# Fitting a minibinder to a GH26 domain

How can one small protein cover hydrophobic side chains while also satisfying the hydrogen-bonding groups of exposed backbone? This site on a GH26 domain-containing protein from Alphaproteobacteria presents both, spread over helices, strands and loops.

Target sequence: MPIAAYRKMIDVCRASAPNITVMWSPLGDEGMEEYYPGDDYVDLVGVSVFGLQAWDQAKFGHDRTFDEIFGPRYERAASFGKPVVVAELGYVGKEDYVKMWENSVRQEKAEYPNLVGVSYFNYPEVYPWPEGFGMPDWRVKNQILK

Starting minibinder, 92 residues: DIITPLKNFKNAYFMRIDFDDVIITFYKSDGGEFIFPDGKNTVILIFPPDIDPEKVKKILKKIKKVFKNFGFFVFDDDEFDEILEELKKAFS

Backbone model:
Amino acid sequence: MPIAAYRKMIDVCRASAPNITVMWSPLGDEGMEEYYPGDDYVDLVGVSVFGLQAWDQAKFGHDRTFDEIFGPRYERAASFGKPVVVAELGYVGKEDYVKMWENSVRQEKAEYPNLVGVSYFNYPEVYPWPEGFGMPDWRVKNQILK
Amino acid sequence: DIITPLKNFKNAYFMRIDFDDVIITFYKSDGGEFIFPDGKNTVILIFPPDIDPEKVKKILKKIKKVFKNFGFFVFDDDEFDEILEELKKAFS
């Protein structure tokens, strides 16, 4: 998506509805800075955070925490000087893993002063994770694995 | 409580634009959850609760023109009608 098309779309929308709030949601990966549309075109920065216990164990040798995954994404997102939202949050694993994540994300987090909200992604995964890790079901009713 | 939904957007209308899959969805926020696809090129337009639905409809038509002018896919009539039905549901 070219930045010019993004900017034109925002200009058109604001001409008709000047009171809109614009959230740019680039997932939070490395290199997201290359797609930043400019300060005048971004009111909020959204990022995604997903904890999959099986993936954490296989790739990192331990259960990762919300802060371990979110911290680097937060630093990149906050570098634009805008409020940050976790636009997609999901976590799947055994009961202790899920409870650890739930408890963590409900705490006040002074280390993220730009973080203004978190939204849980209550849907099944829509893209397969690599190496046969499949499509986790992030929905709250299915997130705890036996 | 960080996981609590963004209360400032209660009764706001969300137009989510996914540029990777070229999907547009609408919903009215009750102060609850955002619903997102997971593309790198997603933007969410948040309209105030008192926005005129006819303005949102005009904005949609203008967005279609912007996409066409930049050489992206153009919504076919069936896809555009589906988006308009989501708009009607959000404002009902």
């Amino acid at each position: 998506m070219p930045i010019a098309a993004y900017r034109k779309m925002i200009d058109v929308c604001r001409a008709s509805a000047p009171n809109i709030t614009v959230m740019w949601s680039p997932l939070g990966d490395e290199g997201m800075e290359e797609y930043y549309p400019g300060d005048d075109y971004v009111d909020l920065v959204g990022v995604s955070v997903f904890g999959l216990q099986a993936w954490d164990q296989a790739k990192f040798g331990h259960d990762r925490t919300f802060d371990e995954i979110f911290g680097p994404r937060y630093e990149r997102a906050a570098s634009f000087g805008k409020p940050v939202v976790v636009a997609e949050l999901g976590y799947v694993g055994k009961e202790d893993y899920v409870k650890m994540w739930e408890n963590s994300v409900r705490q006040e987090k002074a280390e993220y002063p730009n973080l203004v909200g978190v939204s849980y992604f209550n849907y099944p995964e829509v893209y397969p994770w690599p190496e046969g890790f499949g499509m986790p079901d992030w929905r709250v009713k299915n997130q705890i694995l036996k | 409580d960080i996981i609590t939904p963004l209360k400032n957007f209660k009764n706001a209308y969300f137009m989510r634009i996914d540029f990777d899959d070229v999907i547009i969805t609408f919903y009215k926020s009750d102060g609850g959850e955002f619903i997102f696809p997971d593309g790198k090129n997603t933007v969410i337009l948040i309209f105030p609760p008192d926005i005129d639905p006819e303005k949102v409809k005009k904005i949609l038509k203008k967005i279609k023109k912007v996409f066409k002018n930049f050489g992206f896919f153009v919504f076919d009539d069936d896809e555009f009608d589906e988006i308009l039905e989501e708009l009607k549901k959000a404002f009902s």

All structures and binding effects here are model predictions, not experimental findings. Mutations are always in the binder, and each design is built on and compared with the running best, initially the starting sequence.

## The paired strands

Problem: What does L45E, in the binder's third strand, do to binding?

Solution: It is predicted to bind worse and is dropped. Leu45 rests against target Cys13 and Val22, whereas the glutamate design cannot be placed reliably. Burying a charge among these nonpolar side chains is probably costly.

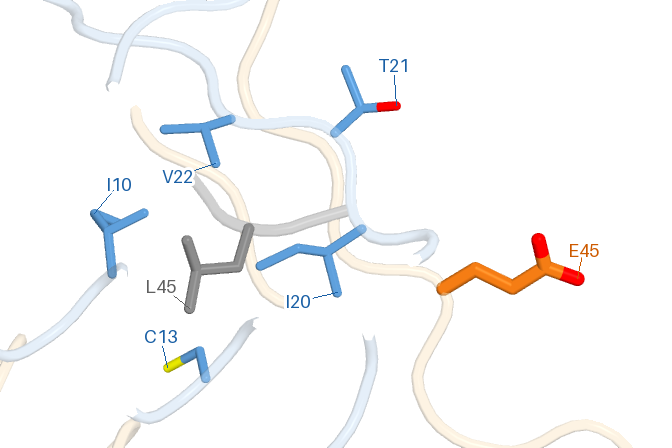
L45E overlaid on the earlier pose, with the old side chain gray, the new one orange, and target residues including Cys13 and Val22 blue. In every panel, a dashed line is a polar contact in that particular model; the description keeps to bonds found in a majority of the models.

Problem: How does I3A + I46F, changing the N-terminal loop and third strand, fare?

Solution: Predicted affinity is far lower, so the starting design stays. Ile3 touches target Val105 and Arg106, while Ile46 lies against target Thr21 and pairs with its backbone. The mutant has no dependable bound structure. Alanine may surrender packing, or phenylalanine may crowd the strand, but their effects cannot be separated.

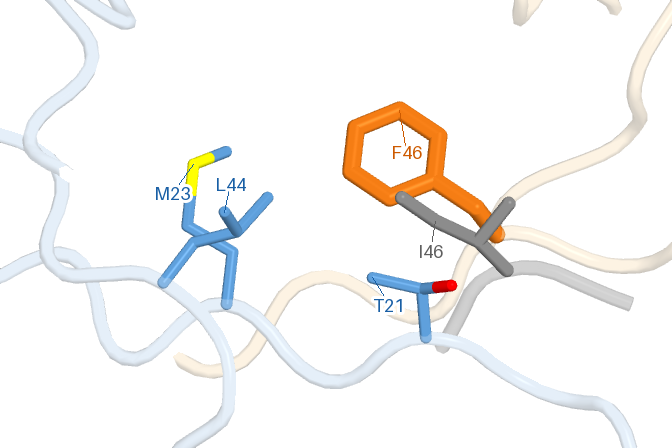
I46F beside target Thr21, Met23 and Leu44.

## The periphery

Problem: What follows from L87I, in the binder's second helix?

Solution: The mutation is expected to enhance affinity greatly, and this becomes the running best. Neither residue keeps steady contact with the target. Elsewhere, binder Phe19 gains target Ala5, while binder Ile3 and Phe72 lose target Arg106 and Met1, respectively. These small shifts do not explain so large a gain.

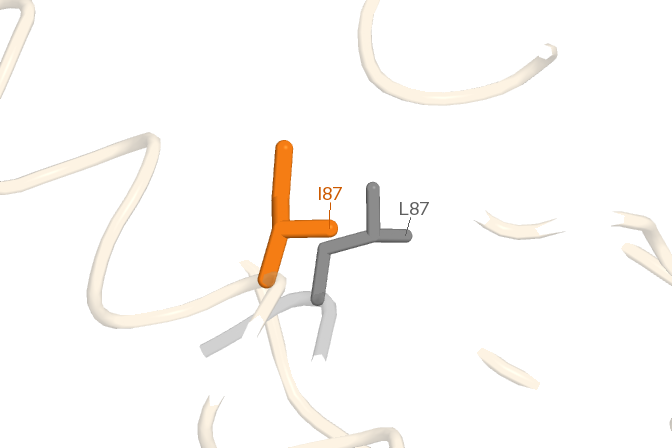
L87I, with no target residue near enough to draw.

Problem: How does I2P, near the binder's N-terminus, affect binding?

Solution: By the model, this design is far less likely to bind, and it is discarded. In the running best, Ile2 packs against target Leu115; proline finds no lasting partner. Binder Ile46 gains target Met23, but binder Lys55 loses target Ala17. Ile2 may provide a useful hydrophobic anchor in this pose.

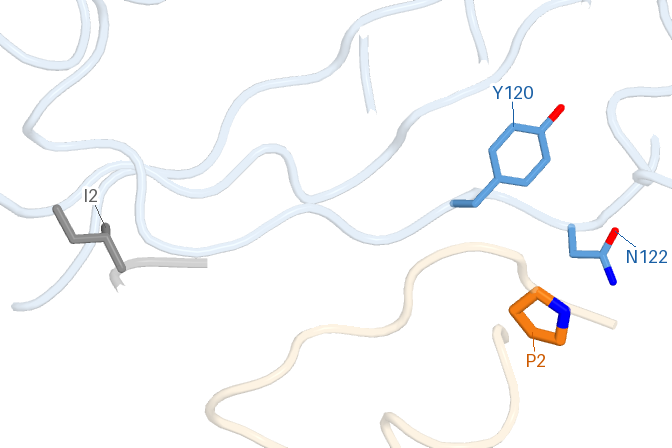
I2P near target Tyr120 and Asn122, with the old binder overlaid on the new pose.

Problem: What happens with F72L, in a loop after the binder's first helix?

Solution: Predicted affinity is about the same, and Phe72 stays. Its ring touches target Pro2 and Ala5, while leucine reaches only Pro2. Binder Phe19 also loses Ala5, and binder Lys55 loses a hydrogen bond to the backbone of target Ser16. The ring appears dispensable.

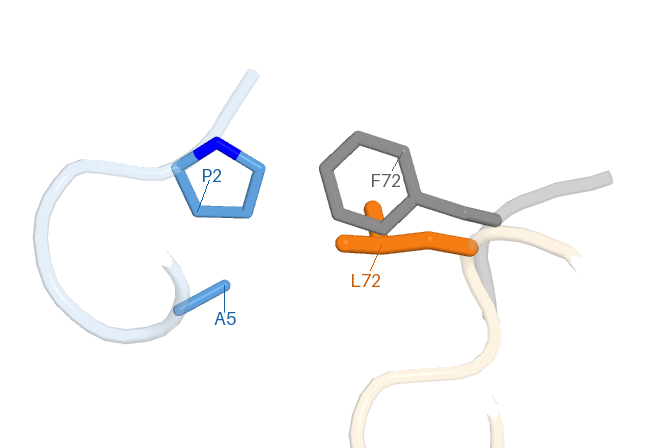
F72L beside target Pro2 and Ala5.

## The central loop and first helix

Problem: What is the effect of I35W, in the binder's central loop?

Solution: The design is predicted to bind about equally well and is not adopted. Both side chains lie against target Phe121 and Tyr123, so the larger ring finds no new partner. Binder Ile2 gains a backbone hydrogen bond with target Val118, and binder Asp38 meets target Leu27, without evident benefit.

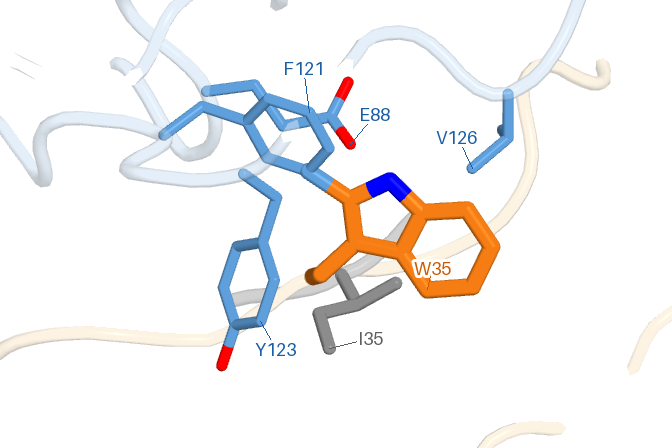
I35W with target Glu88, Phe121, Tyr123 and Val126.

Problem: How does G32S + F70L, in the central loop and first helix, compare?

Solution: The pair is predicted to diminish binding and is set aside. Gly32 only grazes target Ser119, whereas Ser32 hydrogen-bonds to it through the backbone. Phe70 spans target Ala4, Ala5 and Lys8, but leucine keeps just Ala5, and binder Lys55 loses target Ser16 and Ala17. Reduced coverage of the target helix may outweigh the new bond, though neither mutation is tested alone.

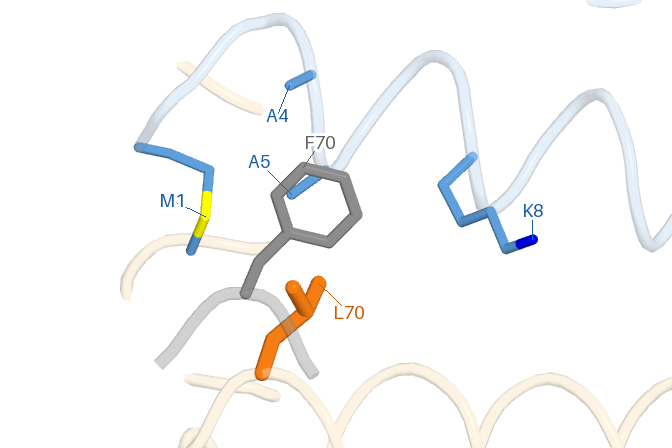
F70L with target Met1, Ala4, Ala5 and Lys8.

Problem: What does I59L do within the first helix?

Solution: Predicted affinity hardly moves, so Ile59 remains. Isoleucine contacts target Cys13 and Ser16; leucine contacts Val12 and Cys13. Binder Val66 also gains Val12, while binder Lys55 loses Ser16 and Ala17. This looks like an even trade along the target helix.

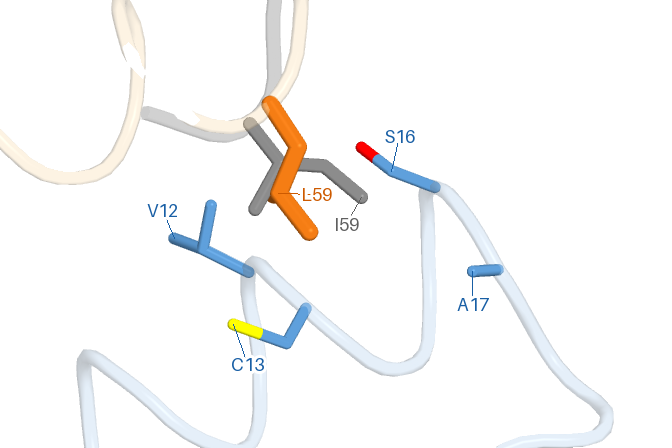
I59L beside target Val12, Cys13, Ser16 and Ala17.

Problem: How does D38L, in the central loop, change binding?

Solution: It is predicted to boost binding and joins L87I in the running best. Asp38 lies against target Tyr127. Leu38 instead packs against target Glu88 and hydrogen-bonds to it through the backbone, while binder Val66 gains target Val12. Removing a negative charge plausibly lets the loop settle beside the glutamate.

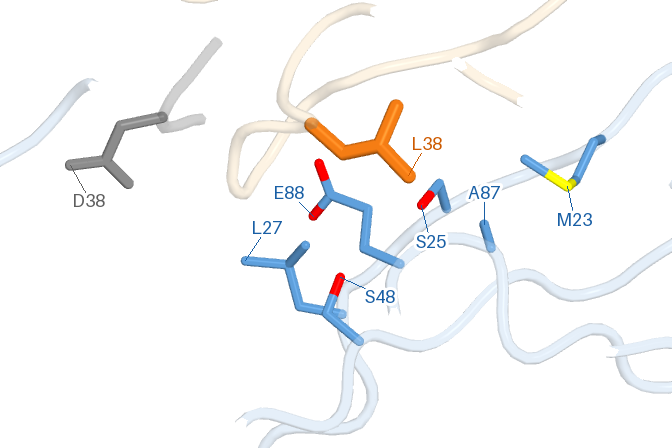
D38L near target Leu27, Ala87 and Glu88, with the old binder overlaid on the new pose.

Problem: What comes of K40L + I59W, in the central loop and first helix?

Solution: Together they are expected to reduce affinity sharply, and neither is kept. Leu40 retains lysine's contact with target Leu27. Trp59 keeps target Cys13 but exchanges Ser16 for Met9 and Val12. Despite some new contacts elsewhere, binder Leu6, Ile35 and Leu45 lose target Val85, Tyr123 and Cys13, respectively. The bulky indole may disturb the wider fit, although losing the lysine could also matter.

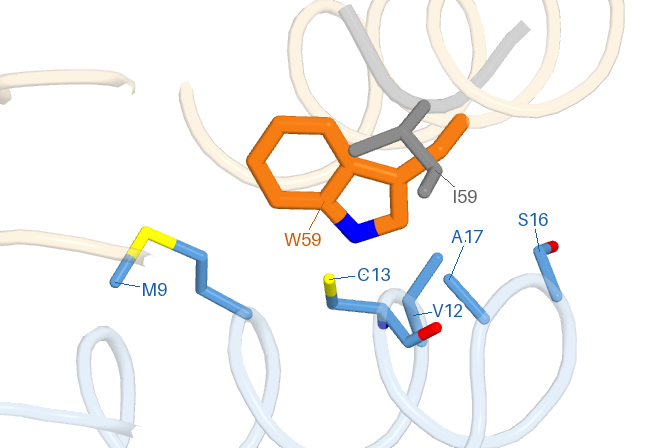
I59W with target Met9, Val12, Cys13 and Ser16.

Problem: Where does F34L, in the central loop, leave the design?

Solution: By the model, it is about as likely to bind, and the running best stands. Phe34 touches target Met23, Val85, Ala87 and Ser119. Leucine keeps only the Ala87 packing and the backbone hydrogen bond to Ser119, suggesting that the ring's broad contact brings little net benefit.

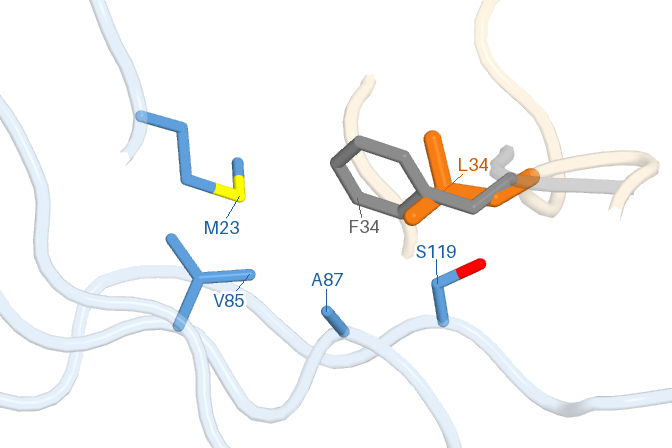
F34L with target Met23, Val85, Ala87 and Ser119.

Problem: What does F9Y + F34S do in the N-terminal and central loops?

Solution: Predicted affinity is higher, and both mutations are carried forward. Tyr9 keeps phenylalanine's contact with target Thr21 but loses Leu44. Ser34 trades the old ring's packing for target Phe121, retains the Ser119 bond, and pairs its backbone with target Tyr120 and Asn122. Binder Gly31 and Glu33 add backbone hydrogen bonds to Ser119, and binder Gly32 pairs with Tyr120. A small side chain may let the loop lie closer to the target backbone, though Tyr9 could share the credit.

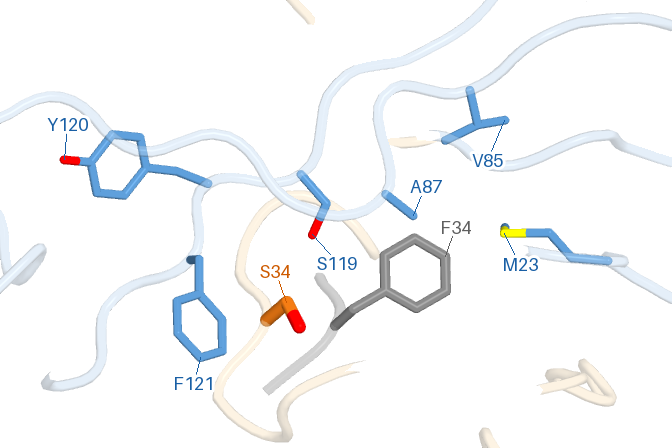
F34S with target residues including Ser119, Tyr120 and Phe121.

## The N-terminal and central loops

Problem: How does I2P fare on this running best?

Solution: This time predicted affinity is essentially unchanged, and Ile2 stays. Isoleucine now only brushes target Val105 and Arg106, and proline makes no persistent contact. Binder Ser34 also loses target Phe121. The earlier penalty comes in a pose where Ile2 packs against target Leu115; without that contact, there is presumably little to lose.

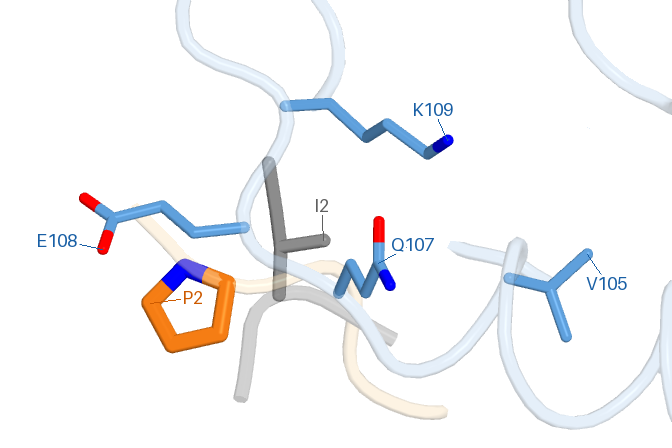
I2P near target Val105, Gln107, Glu108 and Lys109.

Problem: What results from P37K + I59V, in the central loop and first helix?

Solution: This design is predicted to bind worse and is dropped. Lys37 keeps proline's partners, target Phe121 and Val126, adds Phe50 and Tyr127, and forms a salt bridge with Glu125. Val59 holds target Cys13 but loses Ser16. Meanwhile, binder Gly31 and Ser34 lose backbone hydrogen bonds to target Ser119 and Asn122, respectively. Proline may brace the loop for those bonds, or valine may be too short for the helix contact.

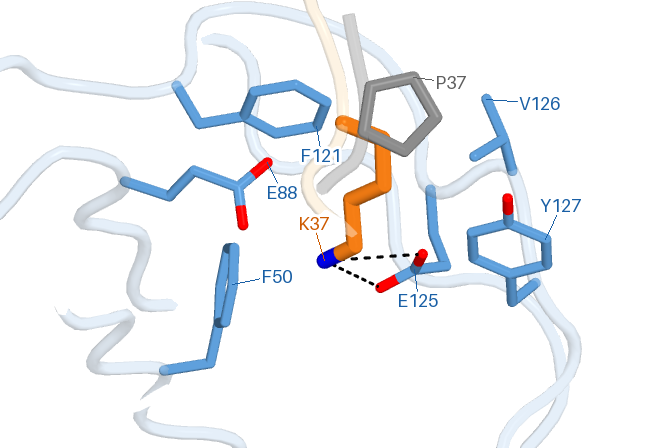
P37K with target Phe50, Phe121, Glu125, Val126 and Tyr127.

Problem: What does the charge reversal K40E do in the central loop?

Solution: It is expected to reduce affinity, so Lys40 is retained. Both residues touch target Leu27, but binder Gly31 and Glu33 lose their backbone bonds to target Ser119, and binder Phe19 swaps target Ala5 for Met1. Added negative charge may unsettle a loop that runs past target Glu88.

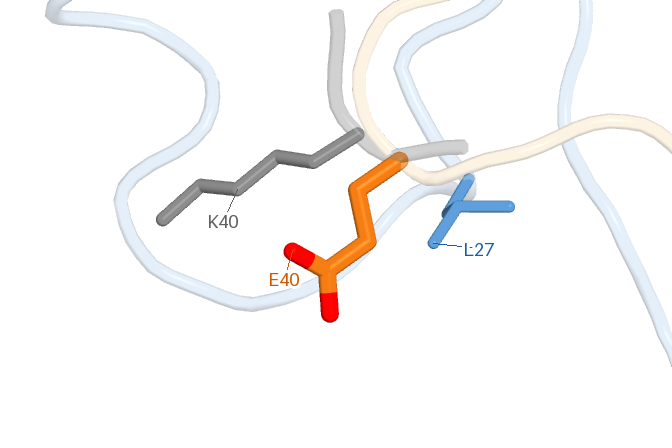
K40E beside target Leu27.

Problem: How does I3V, in the N-terminal loop, compare?

Solution: Little change in binding is predicted, and Ile3 remains. Valine preserves the contacts with target Val105 and Val118 and adds Tyr120, while binder Ser34 loses target Phe121. Either branched hydrophobic residue seems to suit this patch.

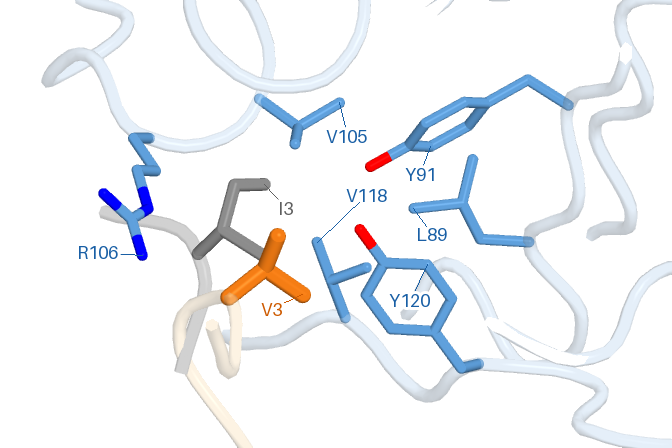
I3V near target Val105, Val118 and Tyr120, with the old binder overlaid on the new pose.

Problem: What happens with S34V + F70L, in the central loop and first helix?

Solution: Predicted affinity is much lower, and the running best holds. Val34 packs against target Ser119 and keeps the backbone bond to it, but loses serine's pairing with Tyr120 and Asn122 and its contact with Phe121. Binder Gly31 loses its Ser119 bond too. Leu70 again keeps target Ala5 while giving up Ala4 and Lys8. Valine's branching may hinder the loop's close approach as leucine uncovers the helix, but their shares are unknown.

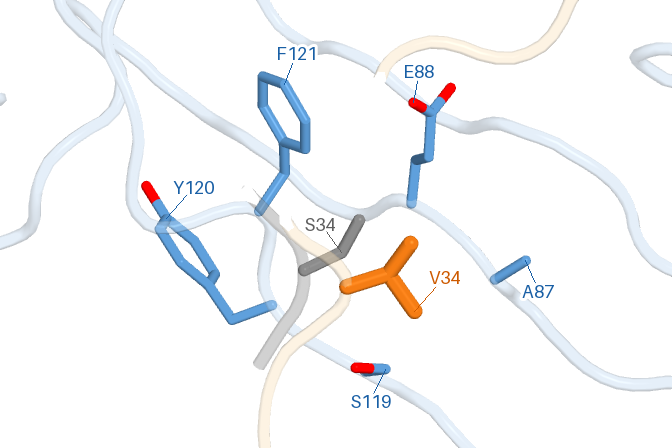
S34V with target Ala87, Glu88, Ser119, Tyr120 and Phe121.

## The whole interface

The overall best design carries F9Y + F34S + D38L + L87I and is predicted to bind far better than the starting one, with a confidently modelled interface.

Final sequence: DIITPLKNYKNAYFMRIDFDDVIITFYKSDGGESIFPLGKNTVILIFPPDIDPEKVKKILKKIKKVFKNFGFFVFDDDEFDEILEEIKKAFS

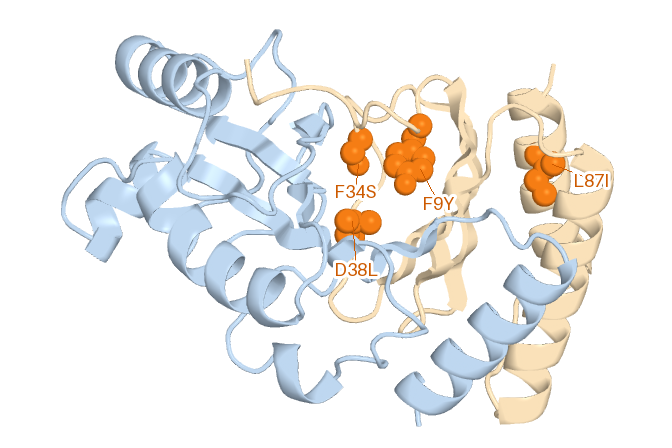
The final complex, with the target pale blue, the binder pale orange and the side chains that differ from the start as orange spheres.

The predictions favor a binder strand whose Thr42, Ile44 and Ile46 pair with the backbone of target Ser25, Met23 and Thr21, with a nonpolar residue such as Leu45 facing target Cys13 and Val22. Alongside it, binder Ile59, Ile63, Val66 and Phe70 cover the target helix. Isoleucine or leucine suits position 59, and phenylalanine appears preferable at 70, although that evidence comes only from paired mutations.

In the central loop, the predictions favor backbone hydrogen bonds to target Ser119, Tyr120 and Asn122 over extra side-chain bulk. The best arrangement has binder Ser34, introduced together with Tyr9, along with Pro37, an uncharged Leu38 and Lys40. Binder position 3 accepts isoleucine or valine, and Ile87 is favored for reasons the contacts leave open.

By the model, the clearest things to avoid are acidic residues at binder positions 38, 40 and 45, and proline at position 2 when Ile2 packs against the target. Paired mutations also suggest caution with large aromatics at 46 and 59, alanine at 3, and valine at 34.